The target was a DUF3828 domain-containing protein from Aliidiomarina: MKLRNTWAAALTVMGALLLTGCWEQKIQEPEAHERAIDYFELLYNERDIEAAAKLATEEHRQLIMRYGSVASVGRYLYNMDFDHVEVNADRQGVTLFNEQANTARVQVSLGGVSGSRRVETIRDVLMVREGGKWYLARILDGPMN

The starting antibody Fv, with VH and VL each numbered sequentially, was: VH: QVQLQESGAEVMKPGASVKISCKATGYTFTDNDMEWVKQRPGHGLEWIGEIDPDDGETYYNEKFKGKATFTADTSSNTAYMQLSSLTSEDSAVYYCARFTGDDAYWGQGTTLTVSS VL: DIELTQSPATLSVTPGDSVSLSCRASQSISKFLHWYQQKSHESPRLLIKYADKLASGIPSRFSGSGSGTDFTLSINSVETEDFGMYFCQQLYNSPFTFGGGTKLEIK

Predicted starting complex, target first:
Amino acid sequence: MKLRNTWAAALTVMGALLLTGCWEQKIQEPEAHERAIDYFELLYNERDIEAAAKLATEEHRQLIMRYGSVASVGRYLYNMDFDHVEVNADRQGVTLFNEQANTARVQVSLGGVSGSRRVETIRDVLMVREGGKWYLARILDGPMN
Amino acid sequence: QVQLQESGAEVMKPGASVKISCKATGYTFTDNDMEWVKQRPGHGLEWIGEIDPDDGETYYNEKFKGKATFTADTSSNTAYMQLSSLTSEDSAVYYCARFTGDDAYWGQGTTLTVSS
Amino acid sequence: DIELTQSPATLSVTPGDSVSLSCRASQSISKFLHWYQQKSHESPRLLIKYADKLASGIPSRFSGSGSGTDFTLSINSVETEDFGMYFCQQLYNSPFTFGGGTKLEIK
Repeated sequence: MKLRNTWAAALTVMGALLLTGCWEQKIQEPEAHERAIDYFELLYNERDIEAAAKLATEEHRQLIMRYGSVASVGRYLYNMDFDHVEVNADRQGVTLFNEQANTARVQVSLGGVSGSRRVETIRDVLMVREGGKWYLARILDGPMN
Repeated sequence: QVQLQESGAEVMKPGASVKISCKATGYTFTDNDMEWVKQRPGHGLEWIGEIDPDDGETYYNEKFKGKATFTADTSSNTAYMQLSSLTSEDSAVYYCARFTGDDAYWGQGTTLTVSS
Repeated sequence: DIELTQSPATLSVTPGDSVSLSCRASQSISKFLHWYQQKSHESPRLLIKYADKLASGIPSRFSGSGSGTDFTLSINSVETEDFGMYFCQQLYNSPFTFGGGTKLEIK
């Protein structure tokens, strides 16, 4: 349901006025699971490693940039490579580590094709909040990581 | 610029074999699978299969197992498809293609005519 | 194998008309579908990636929509260079099958 989506089209505000659905969306920060989706969409579907890196913590950004390409990150760092991926996550798959809500485990499902094989996988990612925004810190191998 | 250059048209007799080549330029040959597609009027486009030039692994549409055989030569950046035991049903245009997440590049097509 | 059924088989239009072409999959393929244009004696040309993404260099009068089993290619205000064959292809699972095609022809 998008109660604030298109009615603001008549005004088309990118920093003007006080208003309505589209400007309201610009102020609201995405939740941890939404940022996890955005990360993998940028990485695998847009194939824009620099844009994906901006959604990672400083340490993780430096790590993926050392691999230098989306293919190398997927193949050698994450051990999951896709030509294109369908990414899903929701609030039910989020586990906060404390009440301050600065660190979360987010369950992400990824489905796509690698070569000629269909691949479906579920990964947990560690998300951390810095300056009010969620960043991907690493992919977890299990609940104790 | 990505380019896939196929070998020229072939006229063959039934029962023979033919080898169609596809030379790749403008990208790292081993980075992507090479796809093969058949096109006949009235039968549309049919995916034959693919080869991974990095390790030589092949995947065939079941319909074409035993008919088509793929190889790749990384020293010449060339993929090959051999068609065996030719019949008139093998008369078609054959494409090599490179499908990536963002792009699809096709060879110019190789026309194969099988007639007595 | 995943079957793709394209309809109509032939679509006769006048330049300036807006049209929609259908591709239906025998099972869900999510958004793993490409659309191609093929003119006489040419190789296929990628138009739409993954159901709704415009391929590089393709005019904005082309658009795609759909997910699951029902997909649509739309051409807003057909131009004379748009006449030809249109194919869909699923990228969900091998064999990566094609639809039978829709011929777009001048009325």

All structures and binding effects here are computed predictions that would need testing in the lab.

The first mutant, VH Asp52Arg in CDR-H2, scored far above the starting design. The aspartate had made no consistent contact, whereas the arginine lay against target Arg75. That brought like charges together, but the flat ends of arginines can stack, which may have offset the repulsion. Nearby, VH Asp54 and the VH Thr30 backbone also engaged target Arg75, and VH Asp31 settled against target Ala71. This mutant became the baseline.

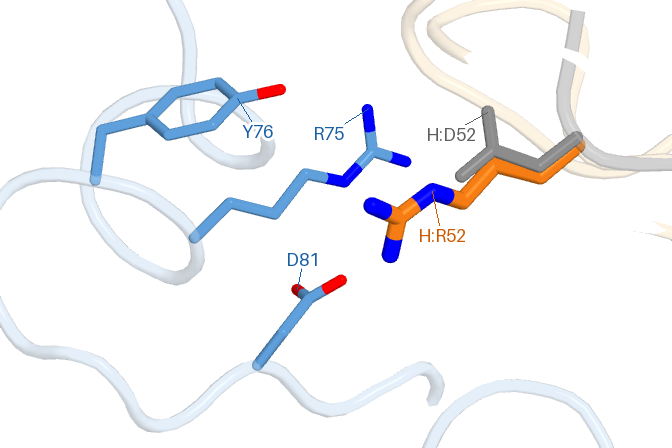
VH Asp52Arg is overlaid near target Arg75, Tyr76 and Asp81, with the old side chain gray, the new one orange and target residues blue. The close-ups each come from a single predicted structure, whose polar contacts are dashed; the text follows the consensus of the predictions, so the two can differ.

VL Tyr50Gln, in CDR-L2, scored far below the baseline. The tyrosine had rested against target His84, a ring that suits an aromatic partner. The mutant could not be placed reliably on the target, so the loss of that pairing is only a plausible explanation.

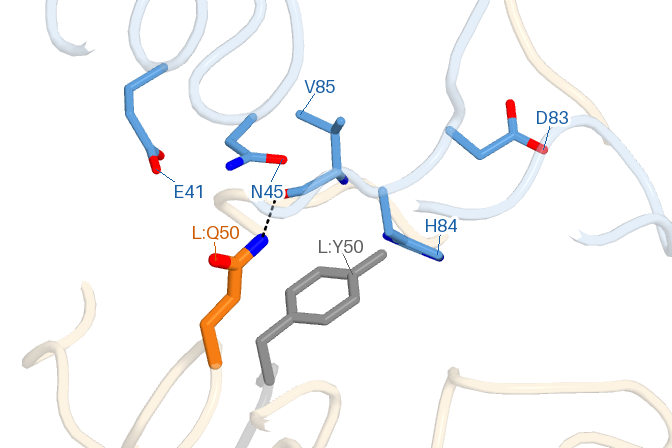
VL Tyr50Gln is shown with target Asp83, His84 and Val85.

With VH Glu50Thr in CDR-H2, the design scored about level with the baseline. Glutamate had touched target Gly115 and hydrogen-bonded to the backbone of target Ser116. Threonine made its own hydrogen bond to that serine, while VH Asp31 gained contacts including a salt bridge to target Arg47. The exchange appeared roughly even, and the baseline kept its glutamate.

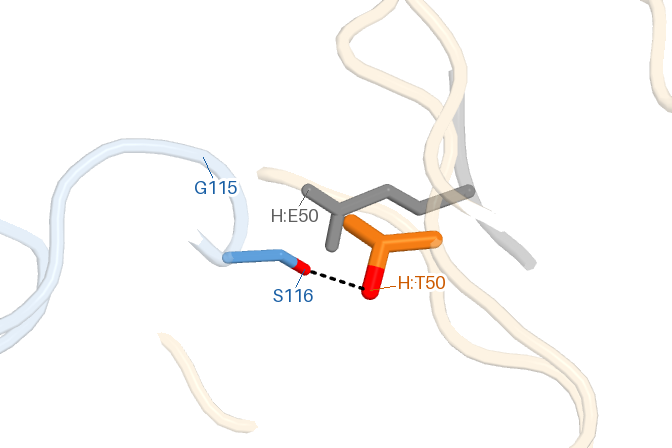
VH Glu50Thr appears beside target Gly115 and Ser116.

The CDR-H1 substitution VH Asp31Asn put the score far below the baseline. Aspartate had leaned on target Ala71, while the neutral asparagine hydrogen-bonded with target Arg47 and Val70 and sat against the latter. Meanwhile, hydrogen bonds from VH Thr30 to target Arg75 and from VH Asp54 to target Tyr76 disappeared. The new contacts seem to have come at the expense of more useful ones.

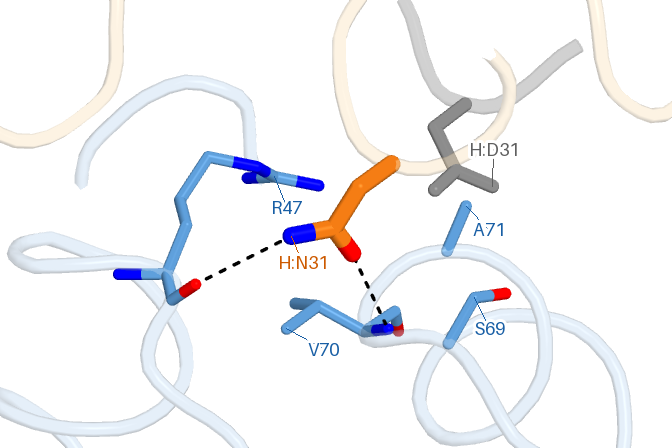
VH Asp31Asn is drawn with target Arg47, Ser69, Val70 and Ala71.

In CDR-L3, VL Leu91Ile scored below the baseline. Both side chains only grazed target Val113, so the contacts did not explain the drop.

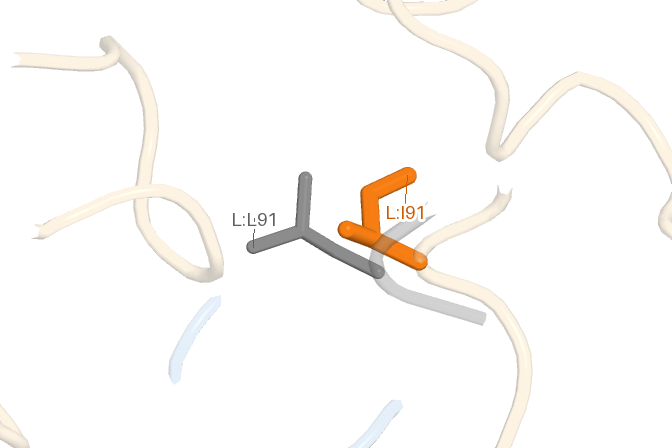
VL Leu91Ile is shown with no target residue near enough to draw.

VH Asp33Tyr, in CDR-H1, came in far above the baseline. The aspartate had sat close to another negative charge, target Asp83. Tyrosine removed that pairing and lay against target Ser114 and Gly115, where small side chains leave room for a ring to approach the backbone. Both effects may have helped.

The surrounding contacts rearranged too. VH Trp47 and Glu50 closed in on target Ser116, while VH Tyr59 left it to hydrogen-bond with target Arg117. VL Ser94 lost a hydrogen bond to that serine, and VL Phe96 lost touch with target Val113. The new baseline carried both VH Arg52 and VH Tyr33.

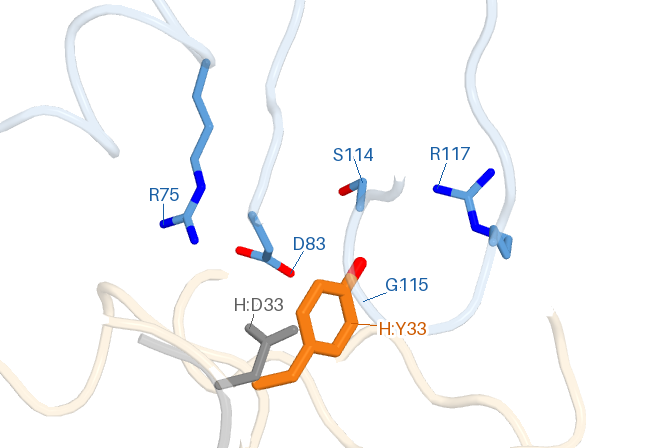
VH Asp33Tyr appears among target Asp83, Ser114, Gly115 and Arg117.

Back in CDR-L2, VL Tyr50Ile scored far below this baseline. Isoleucine found no lasting contact to replace the tyrosine's with target His84. Across the interface, the VH Thr30 and Asp31 backbones lost their hydrogen bonds to target Arg75, and VH Arg98 came near the like-charged target Arg47. Neither polar glutamine nor hydrophobic isoleucine had stood in for tyrosine, suggesting that the ring's shape and reach mattered.

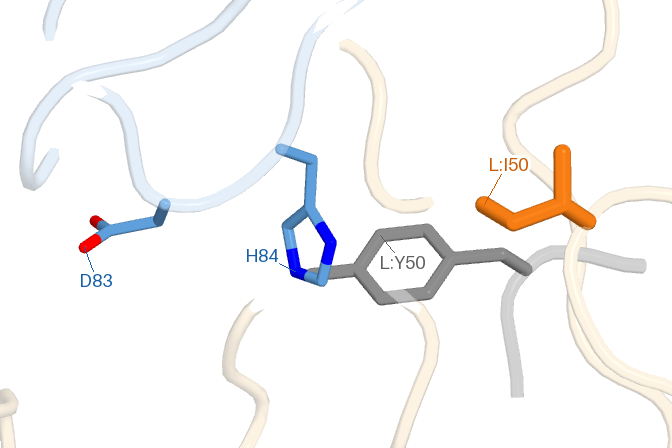
VL Tyr50Ile is shown beside target Asp83 and His84.

The score for VH Phe99Ile, in CDR-H3, fell far below the baseline. Neither residue consistently touched the target, although a backbone hydrogen bond between VL Ser94 and target Ser116 was lost. The phenylalanine may have supported the binding loops from within the antibody, but direct contacts offered no explanation.

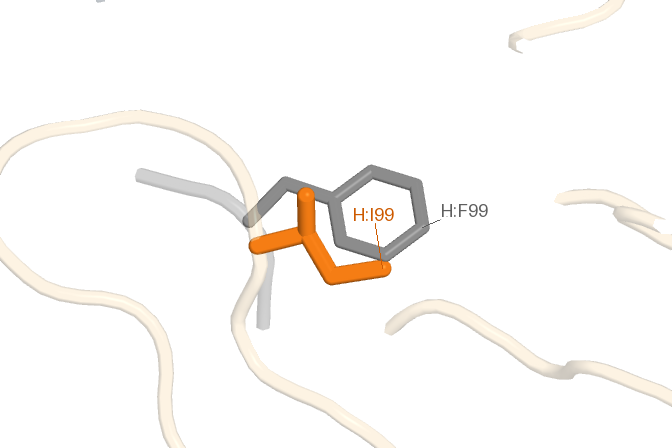
VH Phe99Ile is pictured with no target residue in drawing range.

VH Tyr33Pro produced a mutant that scored far below the baseline. Proline gave up the ring's contacts with target Ser114 and Gly115 and merely brushed target Asp83. The antibody shifted, and CDR-H1 lost contacts with target Ala71 and Arg75. Salt bridges formed from VH Arg52 to target Asp83 and from VH Asp55 to target Arg75, but VH Glu50 also approached the negative charge of target Asp83. Proline's constrained backbone may have added to the cost of losing the aromatic ring.

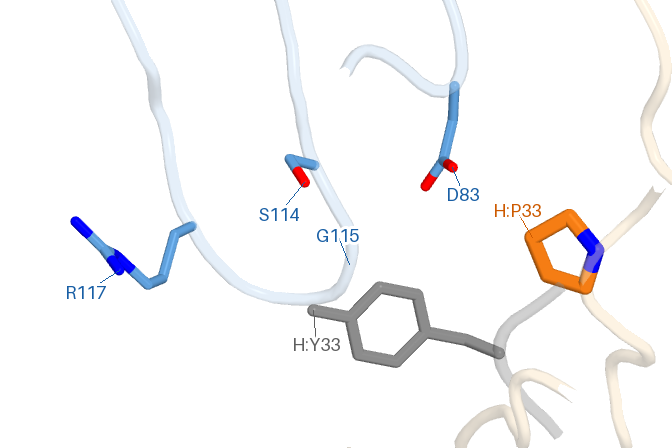
VH Tyr33Pro is drawn with target Asp83, Ser114, Gly115 and Arg117.

Adding a hydroxyl in CDR-L1 through VL Phe32Tyr took the score below the baseline. Phenylalanine had nestled against target His84, Glu86, Gly112 and Val113, and tyrosine kept only the histidine and valine. VH Trp47 and Glu50 also stopped pressing against target Ser116. The site probably had little room for an extra polar group.

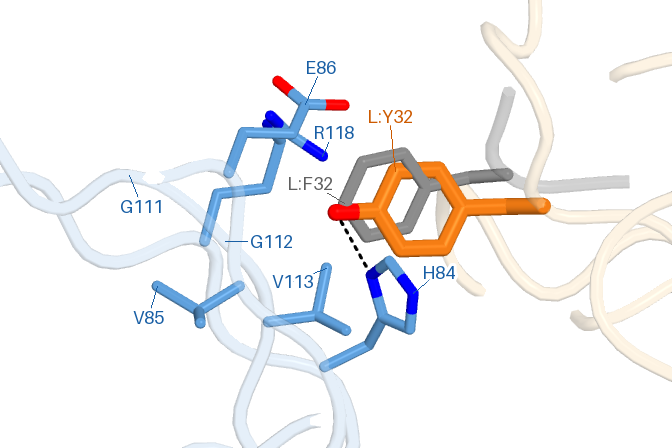
VL Phe32Tyr appears with target His84, Glu86, Gly112 and Val113.

At the same position, VL Phe32Ser scored far below the baseline. The antibody adopted a different pose, in which the serine hydrogen-bonded to the backbone of target Tyr67 and the old ring contacts were gone. Together with the tyrosine result, this suggested that phenylalanine anchored the pose through a close, nonpolar fit against the target's strands.

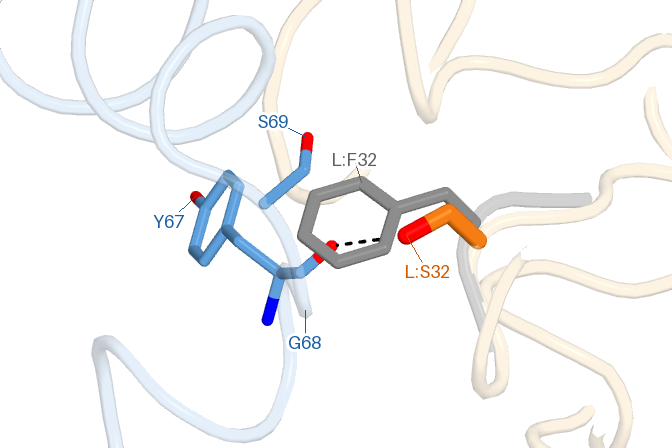
VL Phe32Ser is shown in an overlay with target Tyr67, Gly68 and Ser69.

VL Tyr92Glu, in CDR-L3, landed far below the baseline. Tyrosine had lain along target Arg118 and hydrogen-bonded to it through its own backbone. Glutamate could in principle pair with that arginine, but no dependable pose emerged for the mutant. A broad aromatic face may have suited this arginine better than an opposite charge.

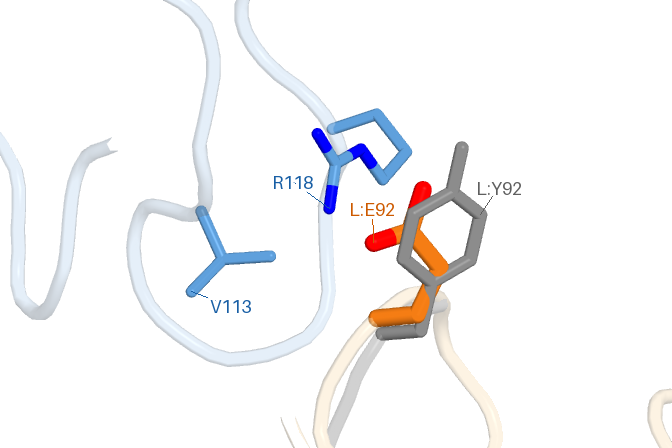
VL Tyr92Glu is overlaid on the earlier pose beside target Val113 and Arg118.

The CDR-L1 mutant VL Ser30Gly scored far below the baseline. Serine had hydrogen-bonded to target Glu86, which glycine hardly reached. A hydroxyl is a good partner for a carboxylate, and removing it likely hurt, perhaps along with the flexibility glycine adds to a loop.

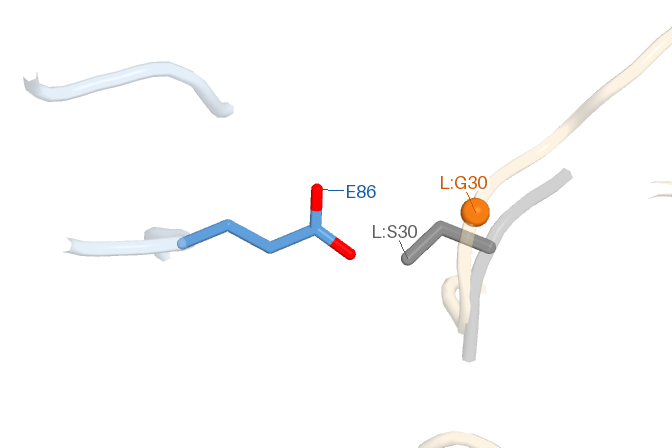
VL Ser30Gly is pictured next to target Glu86.

With VH Tyr33Thr, the score dropped far below the baseline. Threonine still touched target Gly115 but no longer target Ser114, and VH Thr30 and Asp31 lost contacts with the target helix carrying Ala71 and Arg75. New hydrogen bonds from VH Thr100 to target Asp83 and from VL Ser94 to target Ser116 evidently did not compensate. Since threonine and proline are both uncharged, tyrosine seemed to offer more than relief from aspartate's charge.

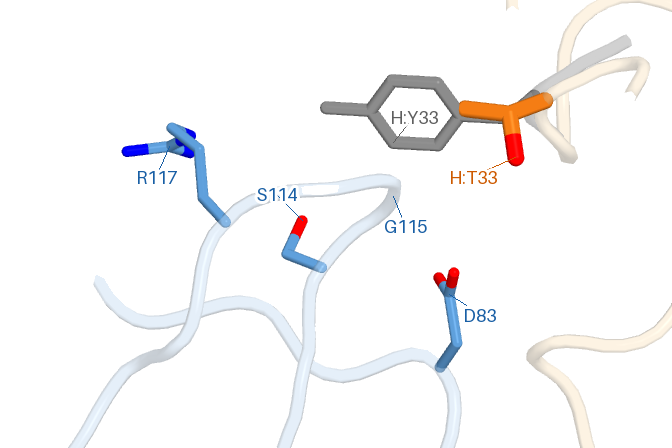
VH Tyr33Thr appears with target Asp83, Ser114, Gly115 and Arg117.

VL Leu91Ile, now tried with VH Tyr33 in place, again scored below the baseline. Contact with target Val113 stayed marginal, and this time VL Phe96 came away from target Gly115. Isoleucine branches closer to the backbone and may have nudged CDR-L3 in both mutants.

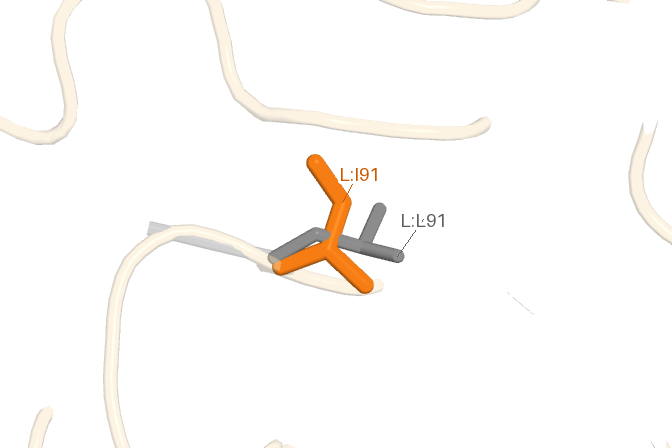
VL Leu91Ile is shown without any target residue close enough to include.

The best design overall combined VH Asp52Arg and VH Asp33Tyr, and it scored far above the start with a confidently predicted interface.

Its sequence was: VH: QVQLQESGAEVMKPGASVKISCKATGYTFTDNYMEWVKQRPGHGLEWIGEIRPDDGETYYNEKFKGKATFTADTSSNTAYMQLSSLTSEDSAVYYCARFTGDDAYWGQGTTLTVSS VL: DIELTQSPATLSVTPGDSVSLSCRASQSISKFLHWYQQKSHESPRLLIKYADKLASGIPSRFSGSGSGTDFTLSINSVETEDFGMYFCQQLYNSPFTFGGGTKLEIK

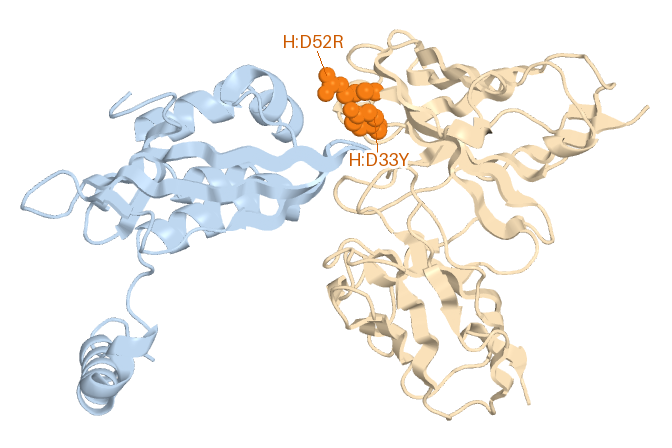
The whole complex is shown with the target pale blue, the antibody pale orange, and the VH Asp52Arg and Asp33Tyr side chains as orange spheres.

Against this target, the predictions favored well-fitted aromatic side chains: VH Tyr33 on target Ser114 and Gly115, VL Phe32 on the strands around target His84 and Val113, VL Tyr50 on target His84, and VL Tyr92 along target Arg118. They also favored arginine at VH 52, which in the best design lay against target Arg75 and formed a salt bridge with target Asp81. Polar support came from VH Asp31 beside the target helix and VL Ser30 at target Glu86, while either glutamate or threonine at VH 50 could hydrogen-bond to target Ser116.

The predictions argued against an acid at VH 33 near target Asp83, against trading those rings for smaller or charged side chains, and even against adding a hydroxyl to VL Phe32. They also favored keeping VH Phe99 and VL Leu91 over isoleucine, so residues with little or no target contact still mattered for predicted binding.